User: The target is an unannotated protein from Actinomycetota, possibly just one domain of it.

Target sequence: MTVIGIDRDQSAIDRATNRLSPYADRLKTAHYTFDRIGDVVQSFGYQEITGALFDLGVSSMQLDESDRGFSYSHEAPLDMRMDASQGLTAAEIVNTYEPGQLVRILRTYGEEKFATRIVESIVKARNKAPLNSTTELAALVKEAIPAATRRTGGNPAKRTFQALRIETNDELGAVSRALPIAMQLLSVGARLVVMSFQSLEDRIVKELFVASTTSGTPRNLPFELPEFAAKFSLVVKGSETPTEEELIENSRSASVRLRAVEKVAA

Starting minibinder: SFFIAIFNPPGGPFPLAFFFSSGSSLSSSDKKKIEEIIEKFVEALEEVEDDDTPDEKLDKILDKLGIFFGKKTLKIIKKILLR

Backbone model:
Amino acid sequence: MTVIGIDRDQSAIDRATNRLSPYADRLKTAHYTFDRIGDVVQSFGYQEITGALFDLGVSSMQLDESDRGFSYSHEAPLDMRMDASQGLTAAEIVNTYEPGQLVRILRTYGEEKFATRIVESIVKARNKAPLNSTTELAALVKEAIPAATRRTGGNPAKRTFQALRIETNDELGAVSRALPIAMQLLSVGARLVVMSFQSLEDRIVKELFVASTTSGTPRNLPFELPEFAAKFSLVVKGSETPTEEELIENSRSASVRLRAVEKVAA
Amino acid sequence: SFFIAIFNPPGGPFPLAFFFSSGSSLSSSDKKKIEEIIEKFVEALEEVEDDDTPDEKLDKILDKLGIFFGKKTLKIIKKILLR
């Protein structure tokens, strides 16, 4: 039996290779993007996988729970990239994105109810001079939020910085691309399980599983058409059973939500 | 980034895939956690027998990963995947 590690980050692959060198005949690594998973599996002489487990909690939990030491009280470059070799900086996002895109990011990823007011302040400021520092952005966000609501939580800029971190690092987009690929690789009768640790992750998984388990047969027909039949079925009915509800209710101590599908047709 | 672990059993029918979501770059704590996950997969390889069934192999793998899931979550994952 061989473990095959696939990661986009070459440094993670290099560390795994060095640490596990005594097991080199049982460990193989590949430097690929998520959309190449099928090519990697095929390169080992397989067309399908017999099961999959997605653990989404390795680093996305750290963005929500641990606050990776990102400080709004100390001046720093407005970057937020976890991989400085790729992608847009947070400065590039706030200075170049259309106002509507910024509002969408703040609402969707930050869950920010004052997104429009914050974006108006950002756009007004960036028209005078580019925004380049964390403390500058934090001050704009604080002033845009009504004074009566500023005391309801920690730092008022937290949701804005979370939203920018998610966008800069494409953390939710990576999940959205990887899940369909892994589901297509399943053999018929094989199952895929997802462990989510935050509501934004779980929403993506839920929407995909609903779409993949819903028939495309025209509703005016009294029977299922095979060409429109759903290729997947829910193993866990939307985590709505008392047992799955107990898992949902474990948000503070275990923080895990499980969803699963079975492939029922090729 | 995703860390993907694929078990390619010798003479087995098809691989099992495990996907672990990580950010674009890993903190020192994240890298240590990824390394611990890989170590548990390798430990599972020491316990898997060539004549074990696919389900027996998966059961041994999941037992080693149970430290990262918790006992309750592990029981549910086994119920789903070992059916």
């Amino acid at each position: 039996m061989t473990v095959i590690g696939i990661d986009r980050d070459q440094s993670a692959i290099d560390r795994a290779t060095n640490r596990l060198s005594p097991y080199a005949d049982r460990l193989k690594t590949a430097h690929y993007t998520f959309d190449r998973i099928g090519d990697v599996v095929q390169s080992f002489g397989y067309q399908e996988i017999t099961g999959a487990l997605f653990d989404l909690g390795v680093s996305s939990m750290q963005l929500d729970e641990s606050d990776r030491g990102f400080s709004y009280s100390h001046e720093a470059p407005l970057d937020m990239r976890m991989d400085a070799s790729q992608g847009l900086t947070a400065a590039e996002i706030v200075n170049t994105y259309e106002p509507g895109q910024l509002v969408r990011i703040l609402r969707t990823y930050g869950e920010e109810k004052f997104a429009t007011r914050i974006v108006e302040s950002i756009v007004k400021a960036r028209n005078k001079a580019p925004l380049n520092s964390t403390t500058e952005l934090a001050a704009l966000v604080k002033e845009a939020i009504p004074a009566a609501t500023r005391r309801t939580g920690g730092n008022p800029a937290k949701r804005t910085f979370q939203a920018l971190r998610i966008e800069t690092n494409d953390e939710l987009g990576a999940v959205s691309r990887a899940l369909p690929i892994a589901m297509q690789l399943l053999s018929v009768g094989a199952r895929l399980v997802v462990m989510s640790f935050q509501s934004l992750e779980d929403r993506i998984v839920k929407e995909l599983f609903v779409a993949s388990t819903t028939s495309g047969t025209p509703r005016n027909l009294p029977f299922e058409l095979p060409e429109f039949a759903a290729k997947f079925s829910l193993v866990v009915k939307g985590s709505e059973t008392p047992t799955e509800e107990e898992l949902i209710e474990n948000s503070r101590s275990a923080s895990v939500r499980l969803r699963a599908v079975e492939k029922v047709a090729a | 980034s995703f860390f993907i672990a694929i078990f390619n059993p010798p003479g087995g029918p098809f691989p099992l895939a495990f996907f672990f979501s990580s950010g674009s770059s890993l903190s020192s704590s994240d890298k240590k956690k990824i390394e611990e996950i890989i170590e548990k997969f390798v430990e599972a390889l020491e316990e898997v027998e060539d004549d074990d069934t696919p389900d027996e192999k998966l059961d041994k793998i999941l037992d080693k990963l149970g430290i990262f899931f918790g006992k309750k979550t592990l029981k549910i994952i086994k119920k789903i995947l070992l059916r």

Expert: All the structures and shifts in binding discussed here are computed, and none is measured.

User: What happens with N to W at binder position 8 and L to A at 26?

Expert: Predicted binding is improved, and this candidate becomes the parent sequence. Both positions lie in loops and previously only grazed the target. W8 finds no steady contact, while A26 gains a backbone hydrogen bond with target M82. The binder also shifts and loses some contacts, so neither change can be credited alone.

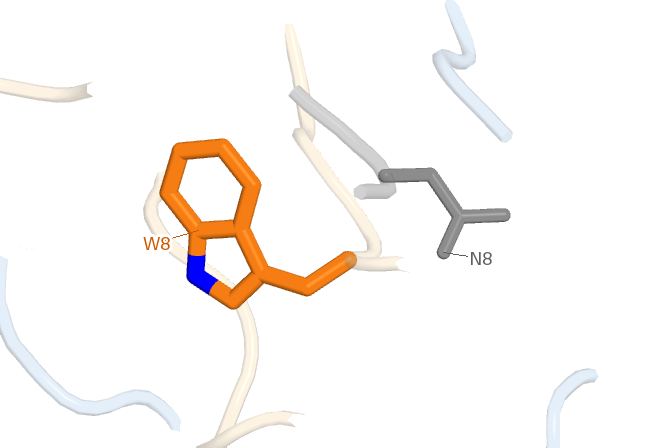
N to W at position 8, with no target residue near enough to draw; close-ups show old side chains in gray, new ones in orange and target residues in blue. Only one of the repeated predictions is pictured each time, with dashes for its possible hydrogen bonds; the discussion ignores those that don't recur across predictions.

User: And F to P at 20 with S to P at 21?

Expert: This candidate is far less likely to bind, by the model, and has no reliable pose. In the parent's second strand, F20 packs on target D55 and S21 pairs with that residue's backbone. Proline lacks an amide hydrogen, so two in a row probably disrupt the strand.

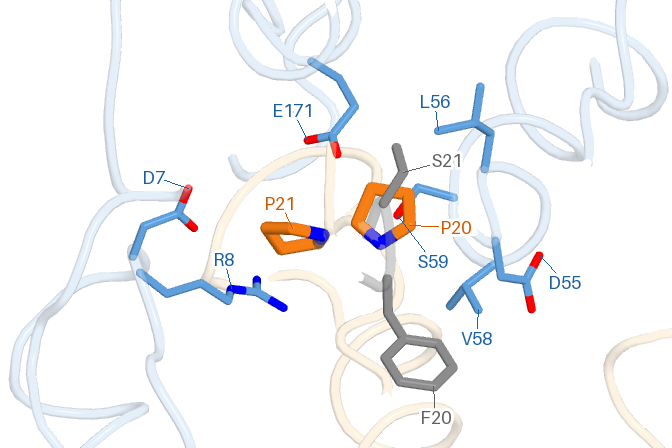
Prolines at 20 and 21, overlaid on the parent's pose near target D55, L56 and V58.

User: What about S to M at 21, I to E at 38 and I to K at 76?

Expert: The modelled interface deteriorates, so the parent stays. M21 trades a hydrogen bond to target E171 for packing on target F34 and V175, and K76 gains a salt bridge to target E240. In the first helix, E38 gives up isoleucine's packing on target L20, a possible cost.

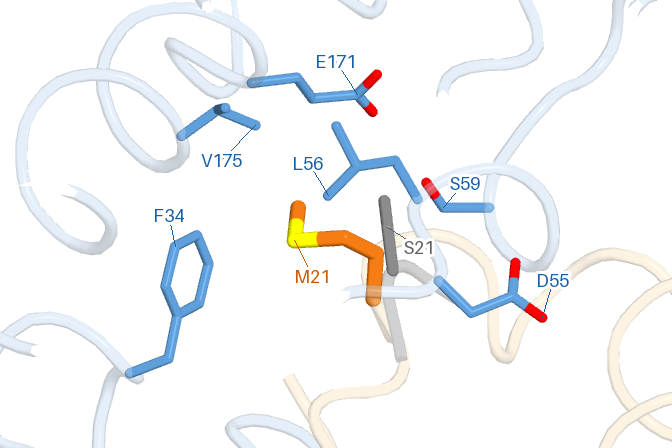
S to M at position 21, with target F34, L56, E171 and V175.

User: F to A at 14, S to P at 21 and R to K at 83?

Expert: Predicted binding is essentially unchanged, and the parent is kept. A14 covers less of the target loop around Y46, P21 loses the backbone bond to target D55, and K83, like arginine, sits near the target's positive R191. The pose shifts and binder F2 gains hydrophobic packing, which may compensate. A lone proline at 21 is tolerated here.

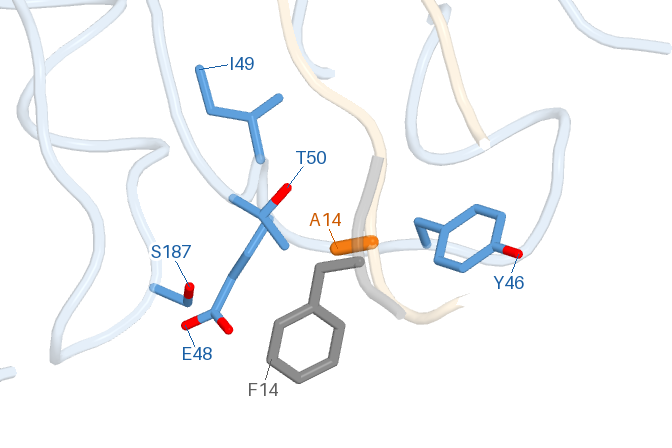
F to A at position 14, with target Y46, E48, I49 and T50.

User: How about P to V at 13, P to H at 15 and F to N at 41?

Expert: It is far inferior by the score, with no dependable placement. The parent's P13 only brushes target Y46, but P15 packs there and bonds to target T50, while F41 rests on target T2. Losing loop rigidity or a hydrophobic helix residue could be responsible.

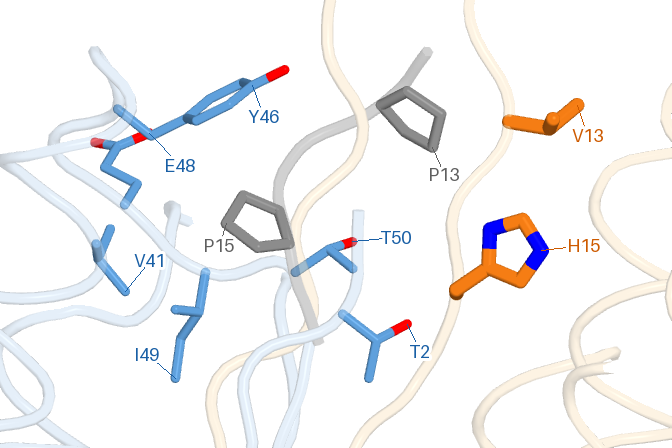
Valine at 13 and histidine at 15, overlaid on the parent's pose near target Y46 and T50.

User: Suppose I to S at 6, P to Y at 13 and F to V at 19?

Expert: Predicted binding is reduced. S6 packs on target M1, Y13 remains peripheral, and V19 keeps its strand bonds and its contacts with target F34 and F54. Valine may fill that hydrophobic space less well, but the pose also moves, leaving the cause uncertain.

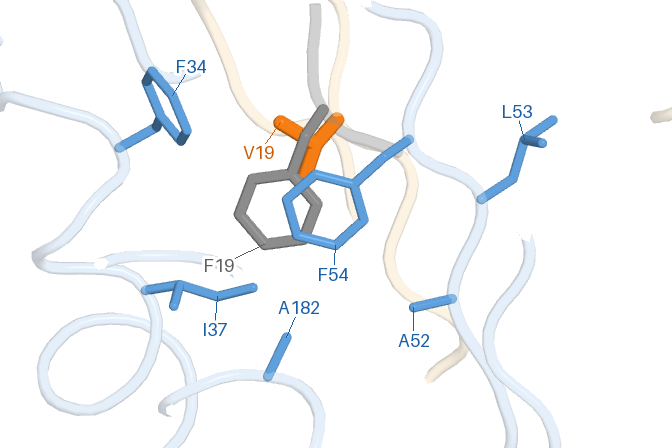
F to V at position 19, with target F34, I37 and F54.

User: What do F to I at 14 and D to A at 30 do?

Expert: They make the binder less likely to bind, by the model. F14 lay across target Y46, E48, I49 and T50, whereas I14, in a shifted pose, only skims target M1 and T2. Position 30 makes little contact either way. The lost packing may matter, though alanine at 14 was tolerated alongside other changes.

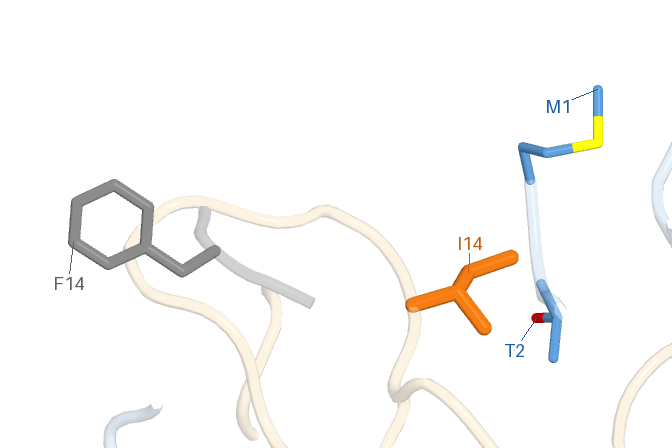
F to I at position 14, with the old binder overlaid on the new pose near target M1 and T2.

User: And V to D at 42, L to K at 62 and G to F at 70?

Expert: The modelled interface deteriorates sharply, leaving no trustworthy pose. V42 packed on target L20 and Y23, a patch ill suited to a charge. L62 and G70 had little target contact, so replacing them may instead disturb the binder's own fold.

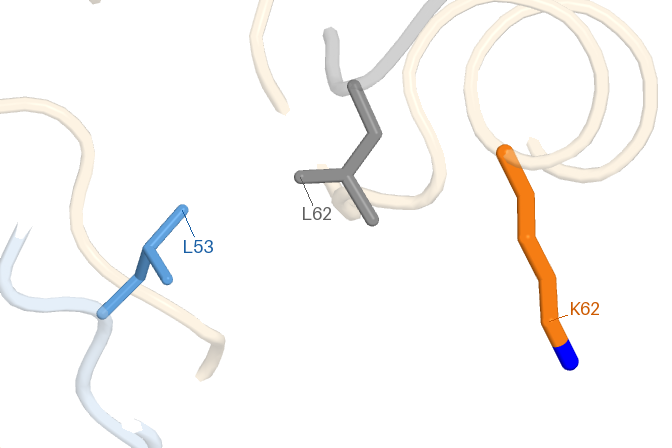
L to K at position 62, overlaid on the parent's pose near target L53.

User: What about I to L at 6, L to F at 16 and I to K at 76?

Expert: This candidate is superior by the score and becomes the parent sequence. Where I6 hardly reached the target, L6 pairs with the backbone of target I4 and packs on target I37, V40 and V41. F16 extends along target G51, A52 and L53, and K76 forms a salt bridge with target E240. Binder F2 also settles onto target F34, F54 and L56. Broader hydrophobic burial plausibly helps, though no change is isolated.

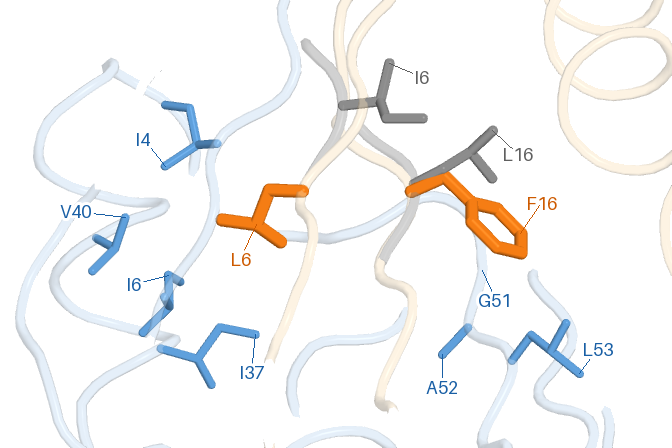
I to L at 6 and L to F at 16, with target I37, V40, A52 and L53.

User: Then W to N at 8 with S to M at 21?

Expert: The modelled interface is about as good as before, so the parent stands. N8 keeps the backbone bond to target T2 but loses tryptophan's packing on target I4, F44 and Y46. M21 retains strand pairing and reaches target V175. These effects may cancel, or both may be small.

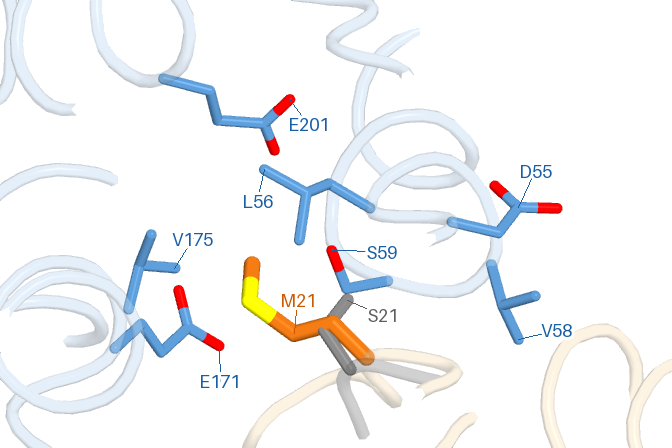
S to M at position 21, with target D55, L56, S59 and V175.

User: F to M at 7, F to L at 41 and L to K at 81?

Expert: Predicted binding is greatly reduced, and no pose is convincing. F7 had little target contact, F41 packed on target V3, and L81 packed on target R191 and V193. Lysine could be repelled by that arginine, while the phenylalanines may support the binder's core.

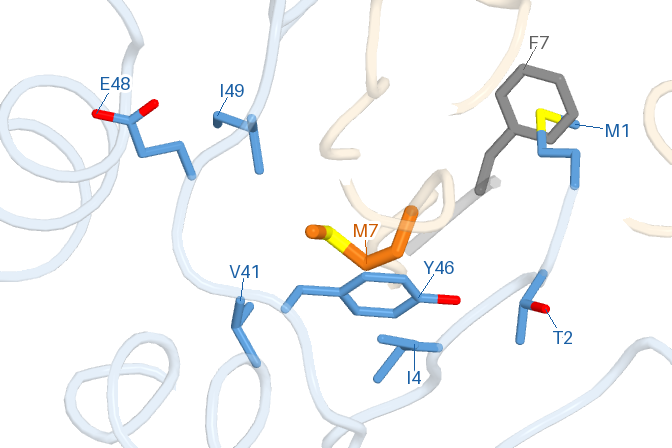
F to M at position 7, near target M1, T2 and Y46.

User: How do F to H at 7, F to E at 16 and F to Y at 19 fare?

Expert: The result is far inferior by the score. H7 gains hydrogen bonds and Y19 still packs on target I37 and F54, but E16 loses the packing along target G51 to L53. The binder shifts, and its F2 leaves the hydrophobic patch. A charge at 16 probably suits this nonpolar stretch poorly.

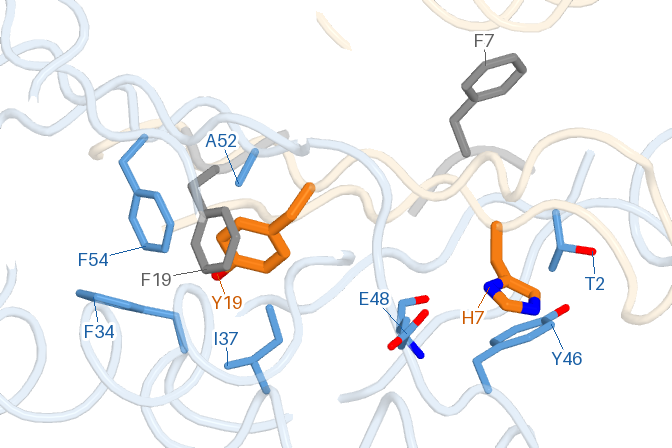
Histidine at 7 and tyrosine at 19, with the old binder overlaid on the new pose near target Y46, I37 and F54.

User: What about W to N at 8, S to M at 21 and I to E at 38?

Expert: This one is more likely to bind, by the model, and is the new parent sequence. N8 bonds to target M1 and T2, and M21 packs on target L56 and V175. E38 keeps the contact with target L20, adds target I4 and forms a salt bridge with target R19. The other two changes alone were neutral, so E38 appears to make the difference. Context matters, since it formed no such bridge in the earlier candidate that carried it.

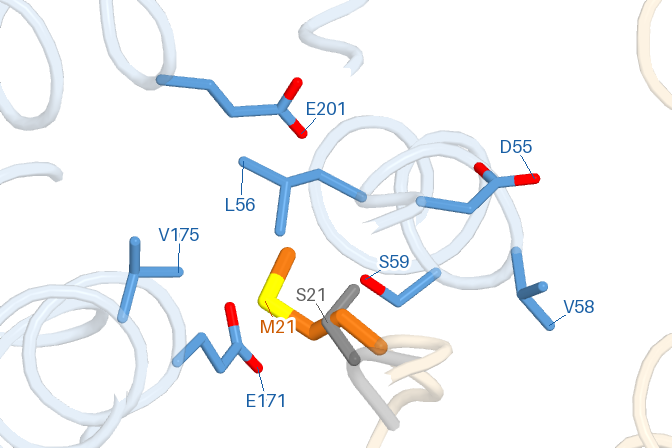
S to M at position 21, with target D55, L56, V58 and V175.

User: And F to L at 2, F to D at 16 and E to D at 39?

Expert: The modelled interface deteriorates badly. F2 filled a pocket lined by target F34, F54, A174, V175 and A178, while L2 touches only target D55. D16 trades its packing for a backbone bond to target T50. D39 gains a salt bridge with target R19, apparently too little to offset those losses in a shifted pose.

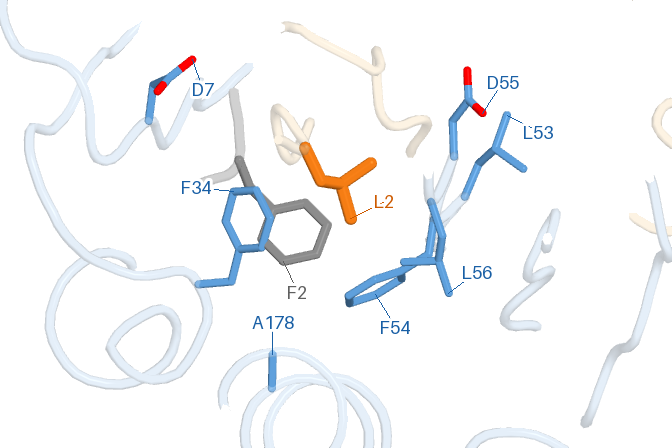
F to L at position 2, with target F34, F54, D55 and A178.

User: A to V at 17, F to P at 20 and M to S at 21?

Expert: Predicted binding is strongly reduced. The second strand changes partners: V17 pairs with target V3 and G5 instead of G51 and L53, and positions 20 and 21 leave target D55 and V58 for D7. Both candidates with proline at 20 fare very poorly, suggesting that it disrupts this strand.

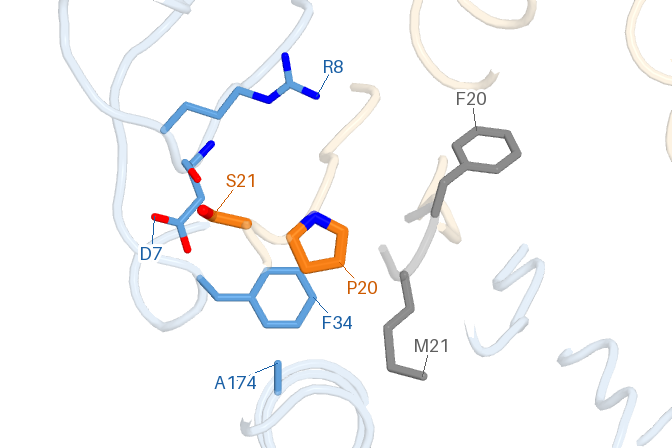
Proline at 20 and serine at 21, with the old binder overlaid on the new pose near target D7 and R8.

User: What about N to D at 8, F to L at 16 and M to S at 21?

Expert: It is much less likely to bind, by the model. D8 swaps bonds with target M1 and T2 for one with Y46, L16 loses target A52, and S21 loses target V175. Binder F2 also lets go of target A174, V175 and A178. Leucine at 16 and serine at 21 both served in earlier parents, so the combination may be at fault.

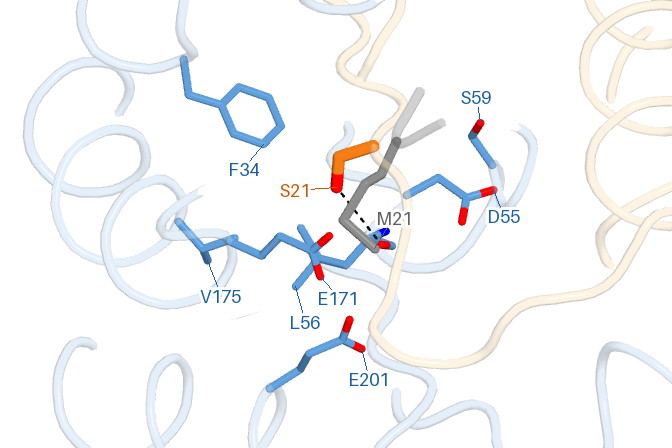
M to S at position 21, with target D55, L56 and V175.

User: Which design is best overall, and what does this target want?

Expert: The best is the current parent, far superior to the start by the score, with a confidently modelled interface. It carries L6, F16, M21, A26, E38 and K76, with position 8 back to asparagine.

Its sequence: SFFIALFNPPGGPFPFAFFFMSGSSASSSDKKKIEEIEEKFVEALEEVEDDDTPDEKLDKILDKLGIFFGKKTLKKIKKILLR

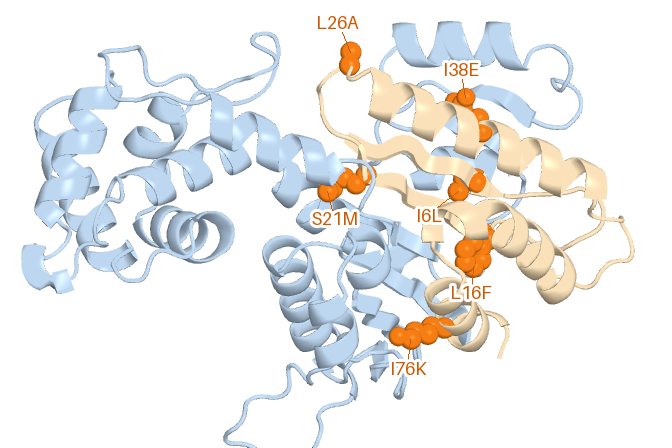
The final complex, with the target pale blue, the binder pale orange and side chains that differ from the start as orange spheres.

The predictions favor two binder strands that pair with the target's backbone, one along target M1 to I6 and the other along target G51 to D55. These carry hydrophobic side chains: phenylalanine at 2 in the pocket by target F34 and F54, leucine at 6 against target I37 and V40, phenylalanines at 16, 19 and 20, and methionine at 21 by target V175.

On the helices, they favor nonpolar residues at 42 against target Y23 and at 69, 77, 80 and 81 around target V193 and M195. Complementary charges complete the interface, with E38 facing target R19 and K76 now facing target E246.

They disfavor proline at 20, acids at 16, charges at 42 or 81, and replacing the phenylalanines at 2, 7, 19 or 41, although each of these was tested only alongside other changes.